Mutational refinement of a nanobody against a class I SAM-dependent methyltransferase

The target was a class I SAM-dependent methyltransferase, possibly a single domain of it: MEQRTRAGYAGTGPGAITPDGCAVELYARLPVGSEPDVIAGAVPAGARILELGCGVGRMTHALLERGFEVTAVDESPEMLERVRGARTICGQVERLDLGETFDVVLLASFLVHAGDPEVRRGMLRTCVRHLAEGGCVLIQREGADYHTNVPRQRVDPAGFTVRIVSVEAVGDGVDSVYAEYEFPDATWTQTFRSRPLTPEQFETALAEEGLRVDRYLTEDGIWVRAVPVG

The starting nanobody, numbered sequentially along its chain, was: QVKLQESGGGLVQPGESLTLSCAVSVRDFSLYDYGWYRQAPGKQREMVASISFSGKTGYLDSVKGRFTVSRDNTKNTVKLQMNSLKPEDTAIYYCNADLSALPPGYDYWGQGTQVTVSS

Structure prediction before any mutation:
């Protein structure tokens, strides 16, 4: 029997919880923010998008509404059950090879901050492998003080509280992050690992896999458009 | 850098009104969620009002019906209209900005503006 939760990852709360500690029902409740607007402003209308790590499809559905063609990838079949209107692929992002290319490859949800550098390299190789000529990779990074502005919390207008409760170093430049999501009727927790990356470290990681930053799409450096080197 | 500057605080009598303003220096103002928080002496900071990038609002129960938060995407300002002020509204009020990301990404804070409602 395989372990339900990966080492260093945990989740609590009602409903199904993935091996990386993500609660399916929690993610189905979360609003989509302004991310689709950032993406739509950075790519051609109607682009073919490969979405890596789509979860329950919050971003997927918003992109479909804007007229994009989306192929949505997640390793969790429980997450993919919630996705509507897009081709879905169940598989590990870092090992994916569809034998086809896309105008845009989207690596969101801070996936580039994977604690294991080999996982990060695999994810970036997946981005390059699936990128059509003239295409781009869009990457969502953590903010610069994500690991140091702790504890912190925010009350969302939809009526729930999100907390980053603690961040603890676990060696080799990796932190363990403990988060809480409190709704009037339920509370979820998640523990995950994350490797902070300075802009220099991020750009070096891209260069190792044949990518370069074309531009930072937001002033805080969270959204990035990357393209192949040469 | 995202920078926030609050203004409009002051000393008022119970029942009077104040408008707080937050000037936000950022290129992509419309992409952020904003909030107003307050902290009274000896108390923890609490959310008073929030407004999402799409204009959805939320309020602390004790201020509902008295306070209104708004944003102006052309002037890069966030405002808190505070009506029917009470002595218990006395606090330092802080403007906050966050880029909509989950889990929460970045918190930006202003330095705060004092509101004092005389007893």
């Amino acid at each position: 029997m395989e372990q339900r939760t990966r080492a260093g990852y945990a989740g609590t709360g009602p409903g199904a919880i993935t091996p990386d500690g993500c609660a399916v029902e929690l993610y189905a409740r979360l609003p989509v923010g302004s991310e689709p607007d950032v993406i739509a402003g950075a790519v051609p209308a109607g682009a073919r998008i490969l979405e890596l790590g789509c979860g329950v499809g919050r971003m997927t559905h918003a992109l479909l509404e804007r007229g994009f063609e989306v192929t949505a990838v997640d390793e969790s079949p429980e997450m993919l059950e919630r996705v509507r209107g897009a081709r879905t692929i169940c598989g590990q992002v870092e090992r994916l090879d569809l034998g086809e290319t896309f105008d845009v490859v989207l690596l969101a949800s801070f996936l580039v901050h994977a604690g294991d550098p080999e996982v990060r390299r695999g994810m970036l190789r997946t981005c390059v492998r699936h990128l059509a000529e003239g295409g781009c990779v869009l990457i969502q990074r953590e903010g610069a003080d994500y690991h140091t502005n702790v504890p912190r919390q925010r009350v969302d207008p939809a009526g729930f509280t999100v907390r980053i409760v603690s961040v603890e170093a676990v060696g080799d430049g990796v932190d363990s992050v403990y988060a809480e999501y409190e709704f009037p009727d339920a509370t979820w927790t998640q523990t995950f690992r994350s490797r902070p990356l300075t802009p220099e470290q991020f750009e070096t990681a891209l260069a190792e896999e044949g990518l370069r930053v074309d531009r930072y799409l937001t002033e805080d450096g969270i959204w990035v458009r990357a393209v192949p080197v040469g | 850098q995202v920078k926030l500057q609050e203004s409009g605080g002051g000393l008022v009598q119970p029942g009077e009104s104040l408008t707080l303003s937050c000037a936000v220096s950022v290129r992509d103002f419309s992409l952020y969620d904003y909030g107003w928080y307050r902290q009274a002496p000896g108390k923890q900071r609490e959310m008073v009002a929030s407004i999402s990038f799409s204009g959805k609002t939320g309020y602390l129960d004790s201020v509902k019906g008295r306070f209104t938060v708004s944003r102006d995407n052309t002037k890069n300002t966030v405002k808190l209209q505070m009506n029917s002020l009470k002595p218990e509204d006395t606090a330092i009020y802080y403007c906050n900005a966050d880029l909509s990301a989950l889990p929460p990404g970045y918190d930006y804070w202003g330095q705060g503006t004092q509101v004092t409602v005389s007893s």

All structures and effects described here were predicted by computation, and none was tested in the laboratory.

The first round introduced P103L and Y106M into CDR3, and the predicted effect was strongly negative. Pro103 had rested against target Phe110, and Tyr106 against target residues Gly143 to Asp145 and Asp220. The variant could not be placed reliably, so a loss of loop rigidity or aromatic packing was only a possible cause. The starting design remained the template for further mutation.

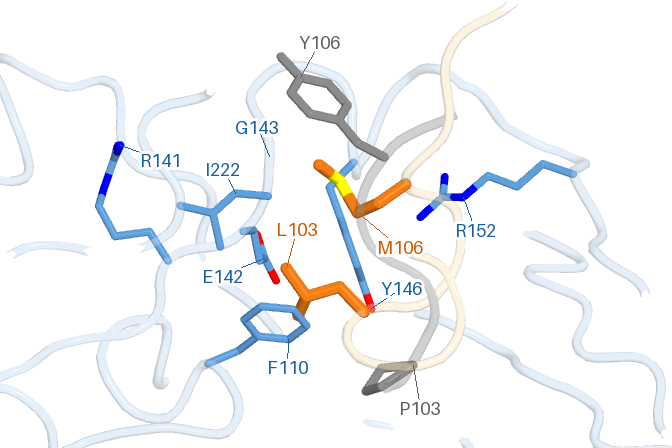
P103L and Y106M near target Phe110 and Gly143, with the variant laid onto the template's pose (old side chains gray, new ones orange, target residues blue). Each close-up shows one of several predicted models, with close polar atoms joined by dashes; the text counts only contacts that most of the models share.

F53S with G105A also had a strongly negative predicted effect. In the template, Phe53 of CDR2 lay against target Gly33 and Ser34, while the backbone of Gly105 hydrogen-bonded to target Arg152. Serine offers less packing surface and alanine restricts the backbone, but no dependable pose emerged to support either explanation.

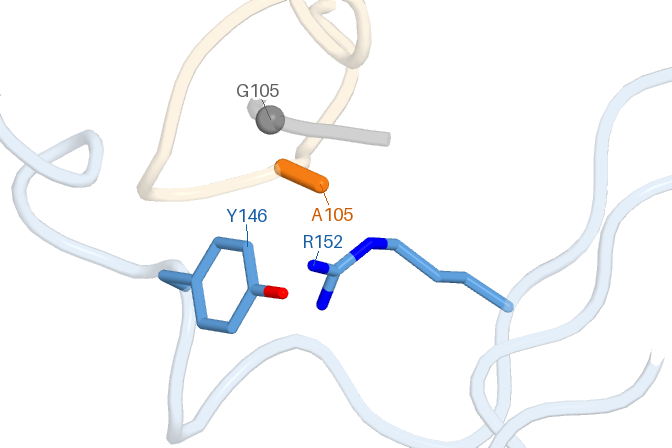
G105A near target Tyr146 and Arg152, with the variant laid onto the template's pose.

In the third round, D98F and P104N gave a positive predicted effect. Asp98 had formed a salt bridge with target Arg154, whereas Phe98 packed against target Arg154, Asp156 and Pro157. Pro104 had contacted target Arg152 and Val162; in a shifted pose, Asn104 lay against target Phe110 and Phe192 and hydrogen-bonded to Glu142, a suitable partner for its amide. The binder's framework Tyr37 also gained a hydrogen bond to the backbone of target Val155. Neither mutation could be credited alone, and both entered the template.

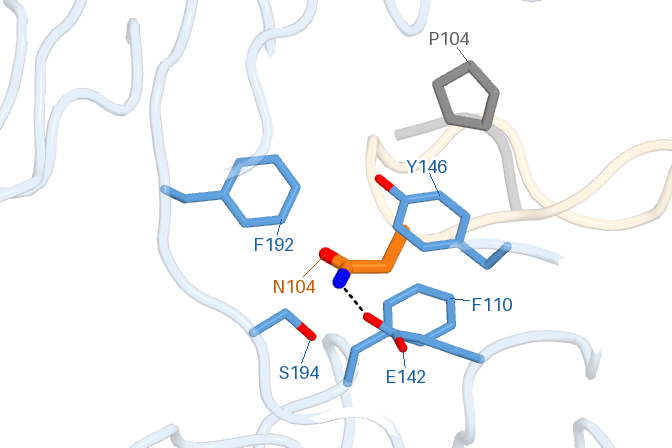
P104N beside target Phe110, Glu142 and Phe192, with the old binder laid onto the new pose.

For D28Y with L102I, the predicted effect was negative. Leu102 had reached target Tyr27, Arg58 and Phe110, but isoleucine retained only Phe110, suggesting that branching nearer the backbone fitted this site poorly. In CDR1, Asp28 had grazed target Leu217 to Glu219, and tyrosine found no lasting contact.

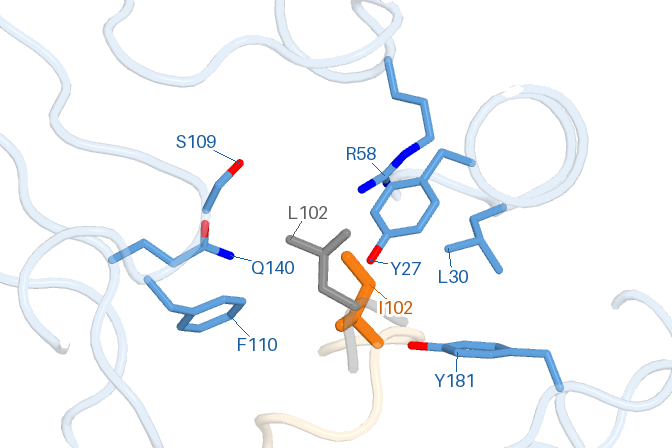
L102I among target Tyr27, Arg58 and Phe110.

Pairing R27Q with F53G produced a strongly negative predicted effect. Binder Gln27 kept the backbone hydrogen bond to target Glu219 but lost the bond that arginine had made to the backbone of target Leu217. Gly53, lacking a side chain, gave up the packing against target Gly33 and Ser34. Either loss could have mattered.

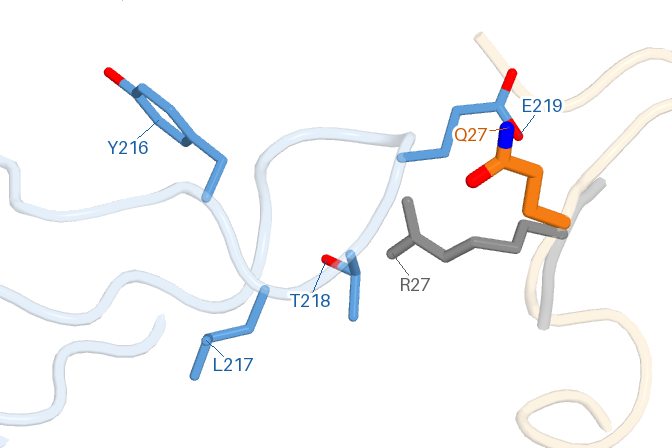
R27Q beside target Leu217, Thr218 and Glu219.

The sixth round combined F98G and A101S, with a negative predicted effect. Glycine abandoned the ring's contacts with target Arg154, Asp156 and Pro157. Ser101 stayed against target Pro31 and gained a hydrogen bond to Asp156, but lacked alanine's backbone bond to target Tyr181. The new polar contact apparently did not offset these losses.

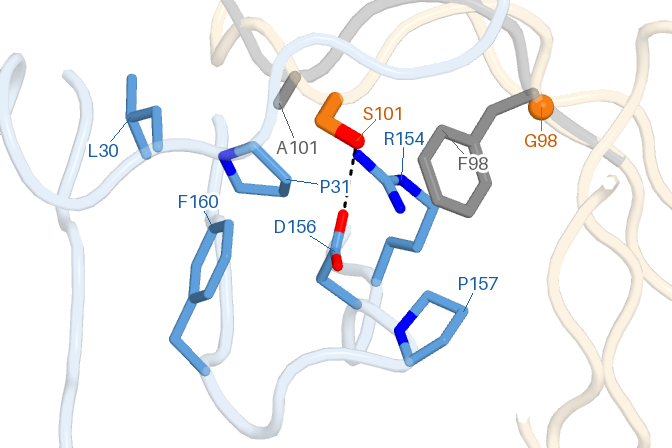
F98G and A101S near target Pro31, Arg154, Asp156 and Pro157.

The predicted effect of D33M with F98E was likewise negative. Met33 packed against target Arg154 and Pro157, where aspartate had only brushed the proline. Glu98 restored a salt bridge to target Arg154 but covered less of that surface than phenylalanine. Binder Leu102 also lost its contacts with target Tyr27, Arg58 and Phe110, which may have outweighed the gains.

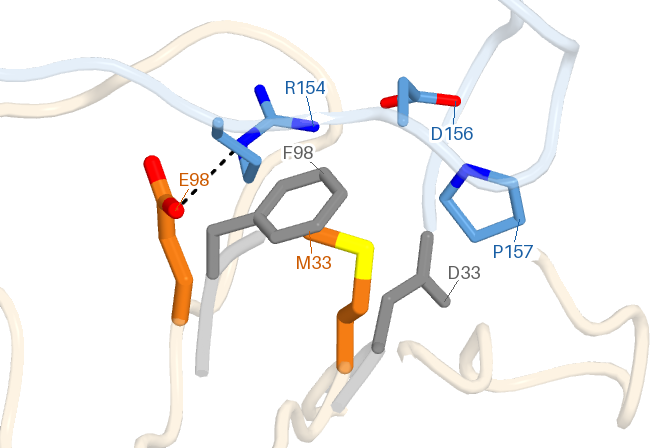
D33M and F98E beside target Arg154, Asp156 and Pro157.

D28N and D107Y followed, and their predicted effect was strongly negative. Binder position 28 remained at the margin of the interface. Tyr107 packed against target Arg152 and Arg154 but forfeited aspartate's salt bridge to Arg152, suggesting that this pair of arginines was better served by a negative charge at that position.

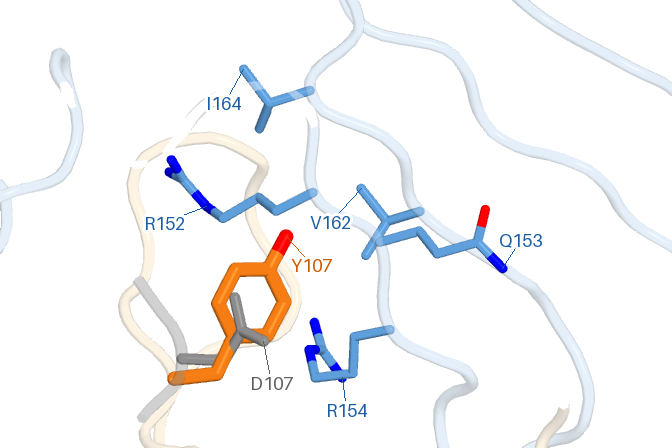
D107Y beside target Arg152 and Arg154.

The ninth round, I51F with L99Q, had a positive predicted effect. Leu99 had packed against target Glu35, whereas Gln99 hydrogen-bonded to target Ser34, plausibly a better match for this polar patch. Binder position 51 made no persistent target contact with either side chain, so any contribution from it was presumably indirect. Both mutations were carried into the template.

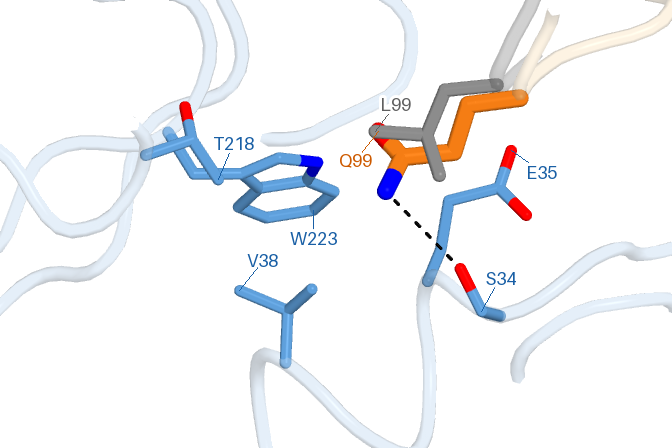
L99Q near target Ser34, Glu35 and Val38.

F53Y and A101P together had a negative predicted effect. Tyr53 preserved the packing against target Gly33 and Ser34 and added a hydrogen bond to the Gly33 backbone. Pro101, like alanine, touched target Leu30 and Pro31 and bonded through its backbone to Tyr181. These contacts did not explain the decline.

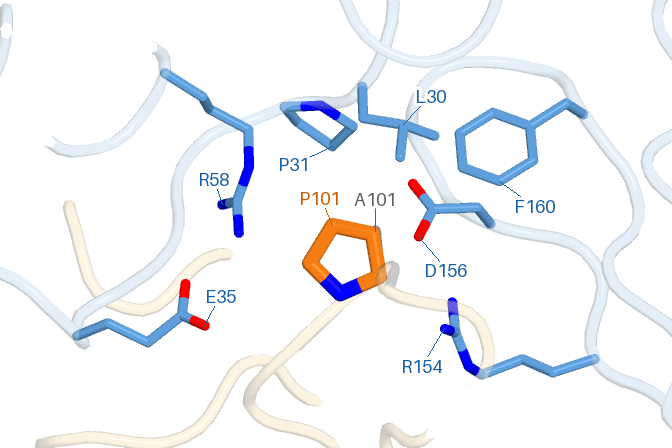
A101P near target Leu30 and Pro31.

With F53L and S100T, the predicted effect was essentially neutral, and the template was retained. Leu53 packed against target Ser34 and Asp37 instead of Gly33 and Ser34. Thr100 kept serine's hydrogen bond to target Glu35 and added packing against Glu35 and Phe110. At least in this combination, binder position 53 did not appear to need an aromatic ring.

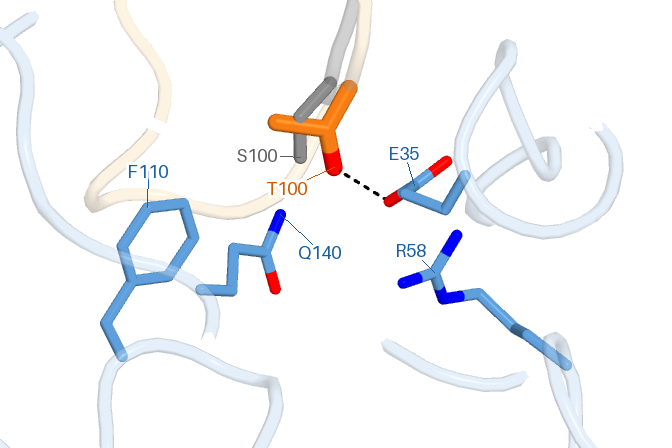
S100T near target Glu35 and Phe110.

In the twelfth round, the reversion F51I was joined to A101P, and the predicted effect was negative. Ile51, like phenylalanine, had no stable target contact. Pro101 still touched target Leu30 and Pro31 but lacked the backbone bond to Tyr181, and binder Gln99 lost its bond to target Ser34. The missing hydrogen bonds offered a possible explanation.

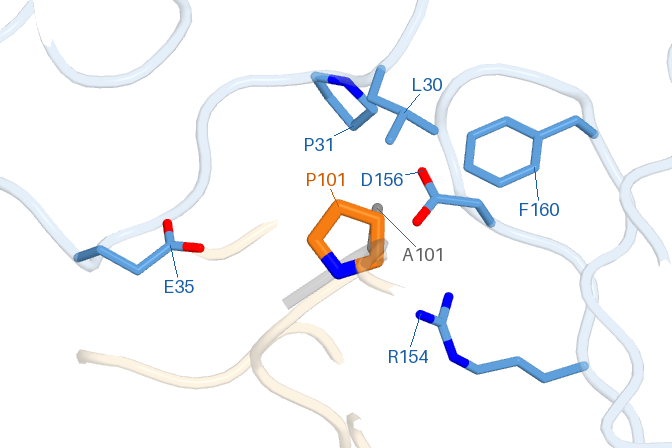
A101P among target Leu30, Pro31 and Glu35.

Combining F51I with F53Y was also negative in its predicted effect. Binder position 51 stayed clear of the target, and Tyr53 again added a bond to the backbone of target Gly33 while keeping its packing, so the contacts gave no clear cause. Every pairing of F51I, F53Y and A101P had now fallen below the template, although none of the three had been examined alone.

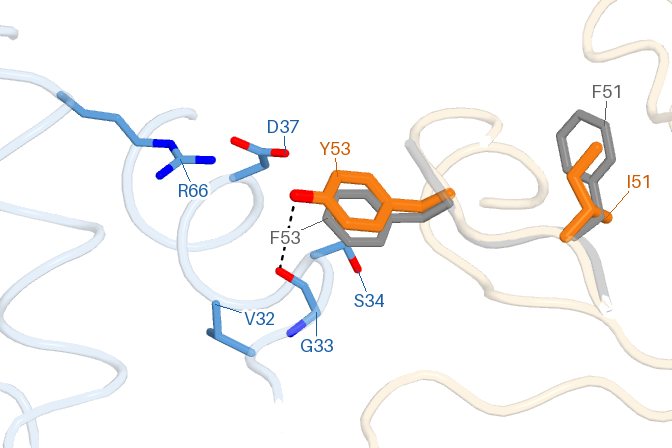
F51I and F53Y, shown with target Gly33, Ser34 and Asp37.

A strongly negative predicted effect accompanied L102V with N104Y. Leu102 had packed against target Tyr27, Arg58, Ser109 and Phe110, whereas the shorter valine only skimmed the site. Tyr104 kept contact with target Phe110 and engaged Tyr146, but lost asparagine's contact with Phe192 and its bond to Glu142. Both mutations thus appeared to disturb the fit around target Phe110.

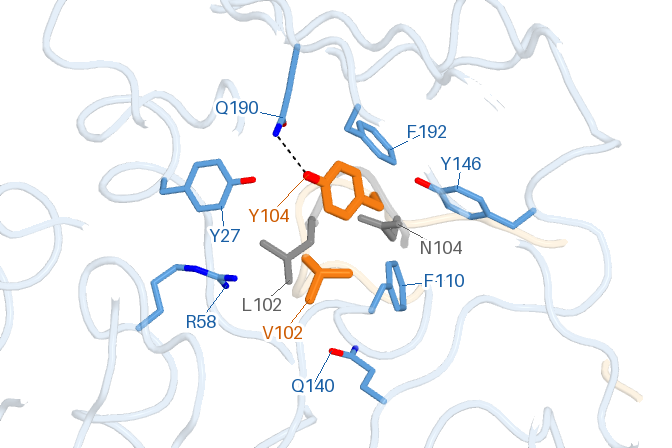
L102V and N104Y among target Tyr27, Arg58, Phe110, Tyr146 and Phe192.

N104P and Y108D came next, again with a strongly negative predicted effect. The restored proline left target Phe110, Glu142 and Phe192 for Val162, Ile164, Ala179 and Tyr181, with a backbone bond to Tyr146. Asp108 lost tyrosine's hydrogen bond to target Asp220, an unfavorable partner for another carboxylate. Binder Ser100 and Ala101 also lost earlier contacts, suggesting a wider rearrangement of CDR3.

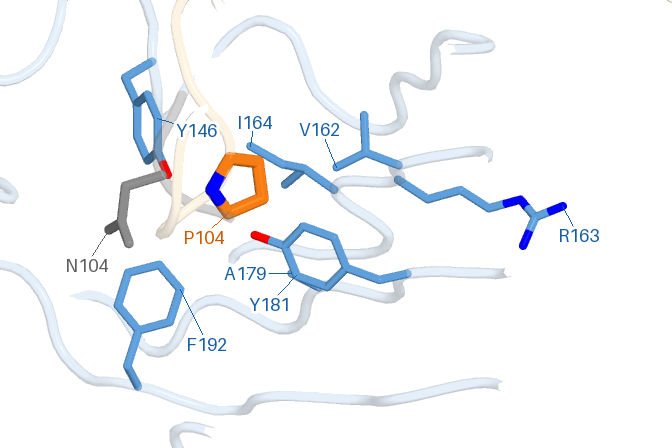
N104P near target Tyr146, Val162, Ile164 and Tyr181, with the old binder laid onto the new pose.

When A101L was paired with Y106I, the predicted effect was strongly negative. Leu101 touched target Pro31 and Glu35 but lost alanine's contact with Leu30 and backbone bond to Tyr181. Tyr106 had packed against target Asp145, Tyr146 and Arg152 and hydrogen-bonded to Asn149; isoleucine retained only Asp145. The pose shifted, and binder Tyr32 and Tyr37 lost their hydrogen bonds, perhaps because of crowding at position 101 or the missing ring at 106.

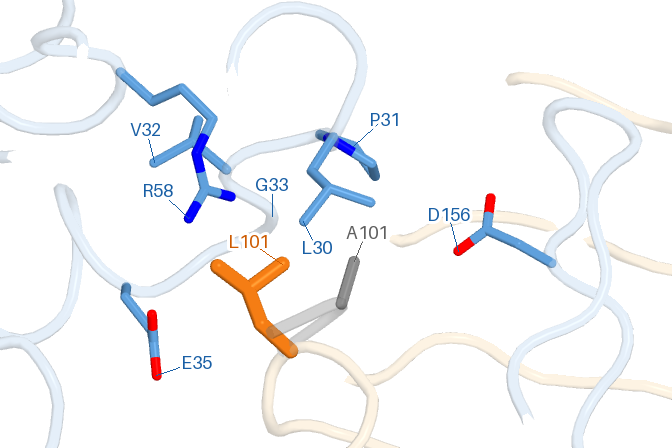
A101L near target Leu30, Pro31 and Glu35.

F53E with N104S yielded a strongly negative predicted effect. Glu53 maintained the packing against target Gly33 and Ser34 but brought a negative charge close to target Asp37, a likely source of repulsion. Ser104 touched target Phe110 and Tyr146 but lost Phe192 and the bond to Glu142, possibly because it was too short.

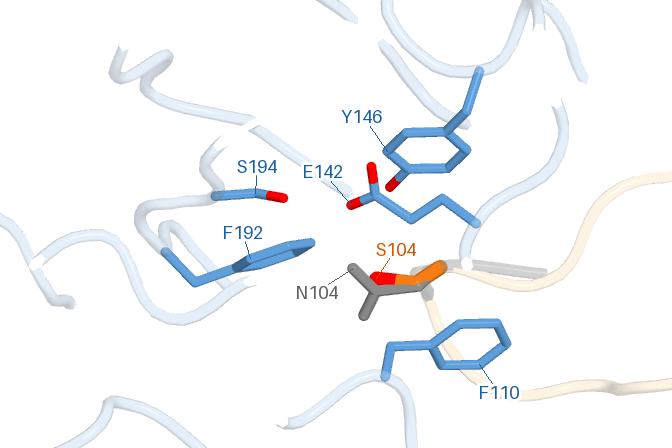
N104S near target Phe110, Glu142, Tyr146 and Phe192.

The best design overall was the template from the ninth round, which carried I51F, D98F, L99Q and P104N. Relative to the starting nanobody, its predicted improvement was large, and its interface was modelled with confidence. Its sequence was: QVKLQESGGGLVQPGESLTLSCAVSVRDFSLYDYGWYRQAPGKQREMVASFSFSGKTGYLDSVKGRFTVSRDNTKNTVKLQMNSLKPEDTAIYYCNAFQSALPNGYDYWGQGTQVTVSS

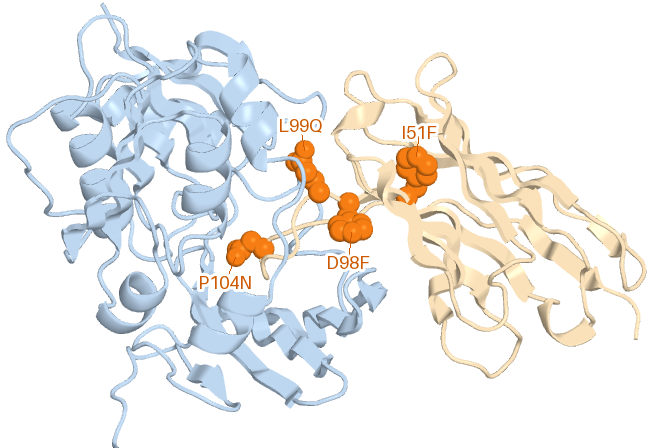
The whole final complex, with the target in pale blue, the binder in pale orange and the side chains that differ from the start as orange spheres.

Taken together, the predictions favored an interface carried mainly by CDR3, although the pairing of mutations left each positional preference an inference. Around target Phe110, they favored leucine at binder position 102, proline at 103 and, at 104, an asparagine able to reach target Glu142. They also favored phenylalanine at 98 against target Arg154 and Pro157, hydrogen-bonding side chains at 99 and 100 for target Ser34 and Glu35, and a small alanine at 101. Further along the loop, they preferred tyrosines at 106 and 108, bonded to target Asn149 and Asp220, and an aspartate at 107 beside the target's arginines.

Outside CDR3, the predictions favored retaining binder Arg27, Phe51 and a sizeable nonpolar residue at 53. They disfavored variants with glycine at 53 or 98, an acidic side chain near target Asp37 or at binder position 108, a β-branched residue at 102, or anything larger than alanine at 101. An added hydrogen bond or salt bridge did not reliably improve predicted binding, particularly when established packing was lost.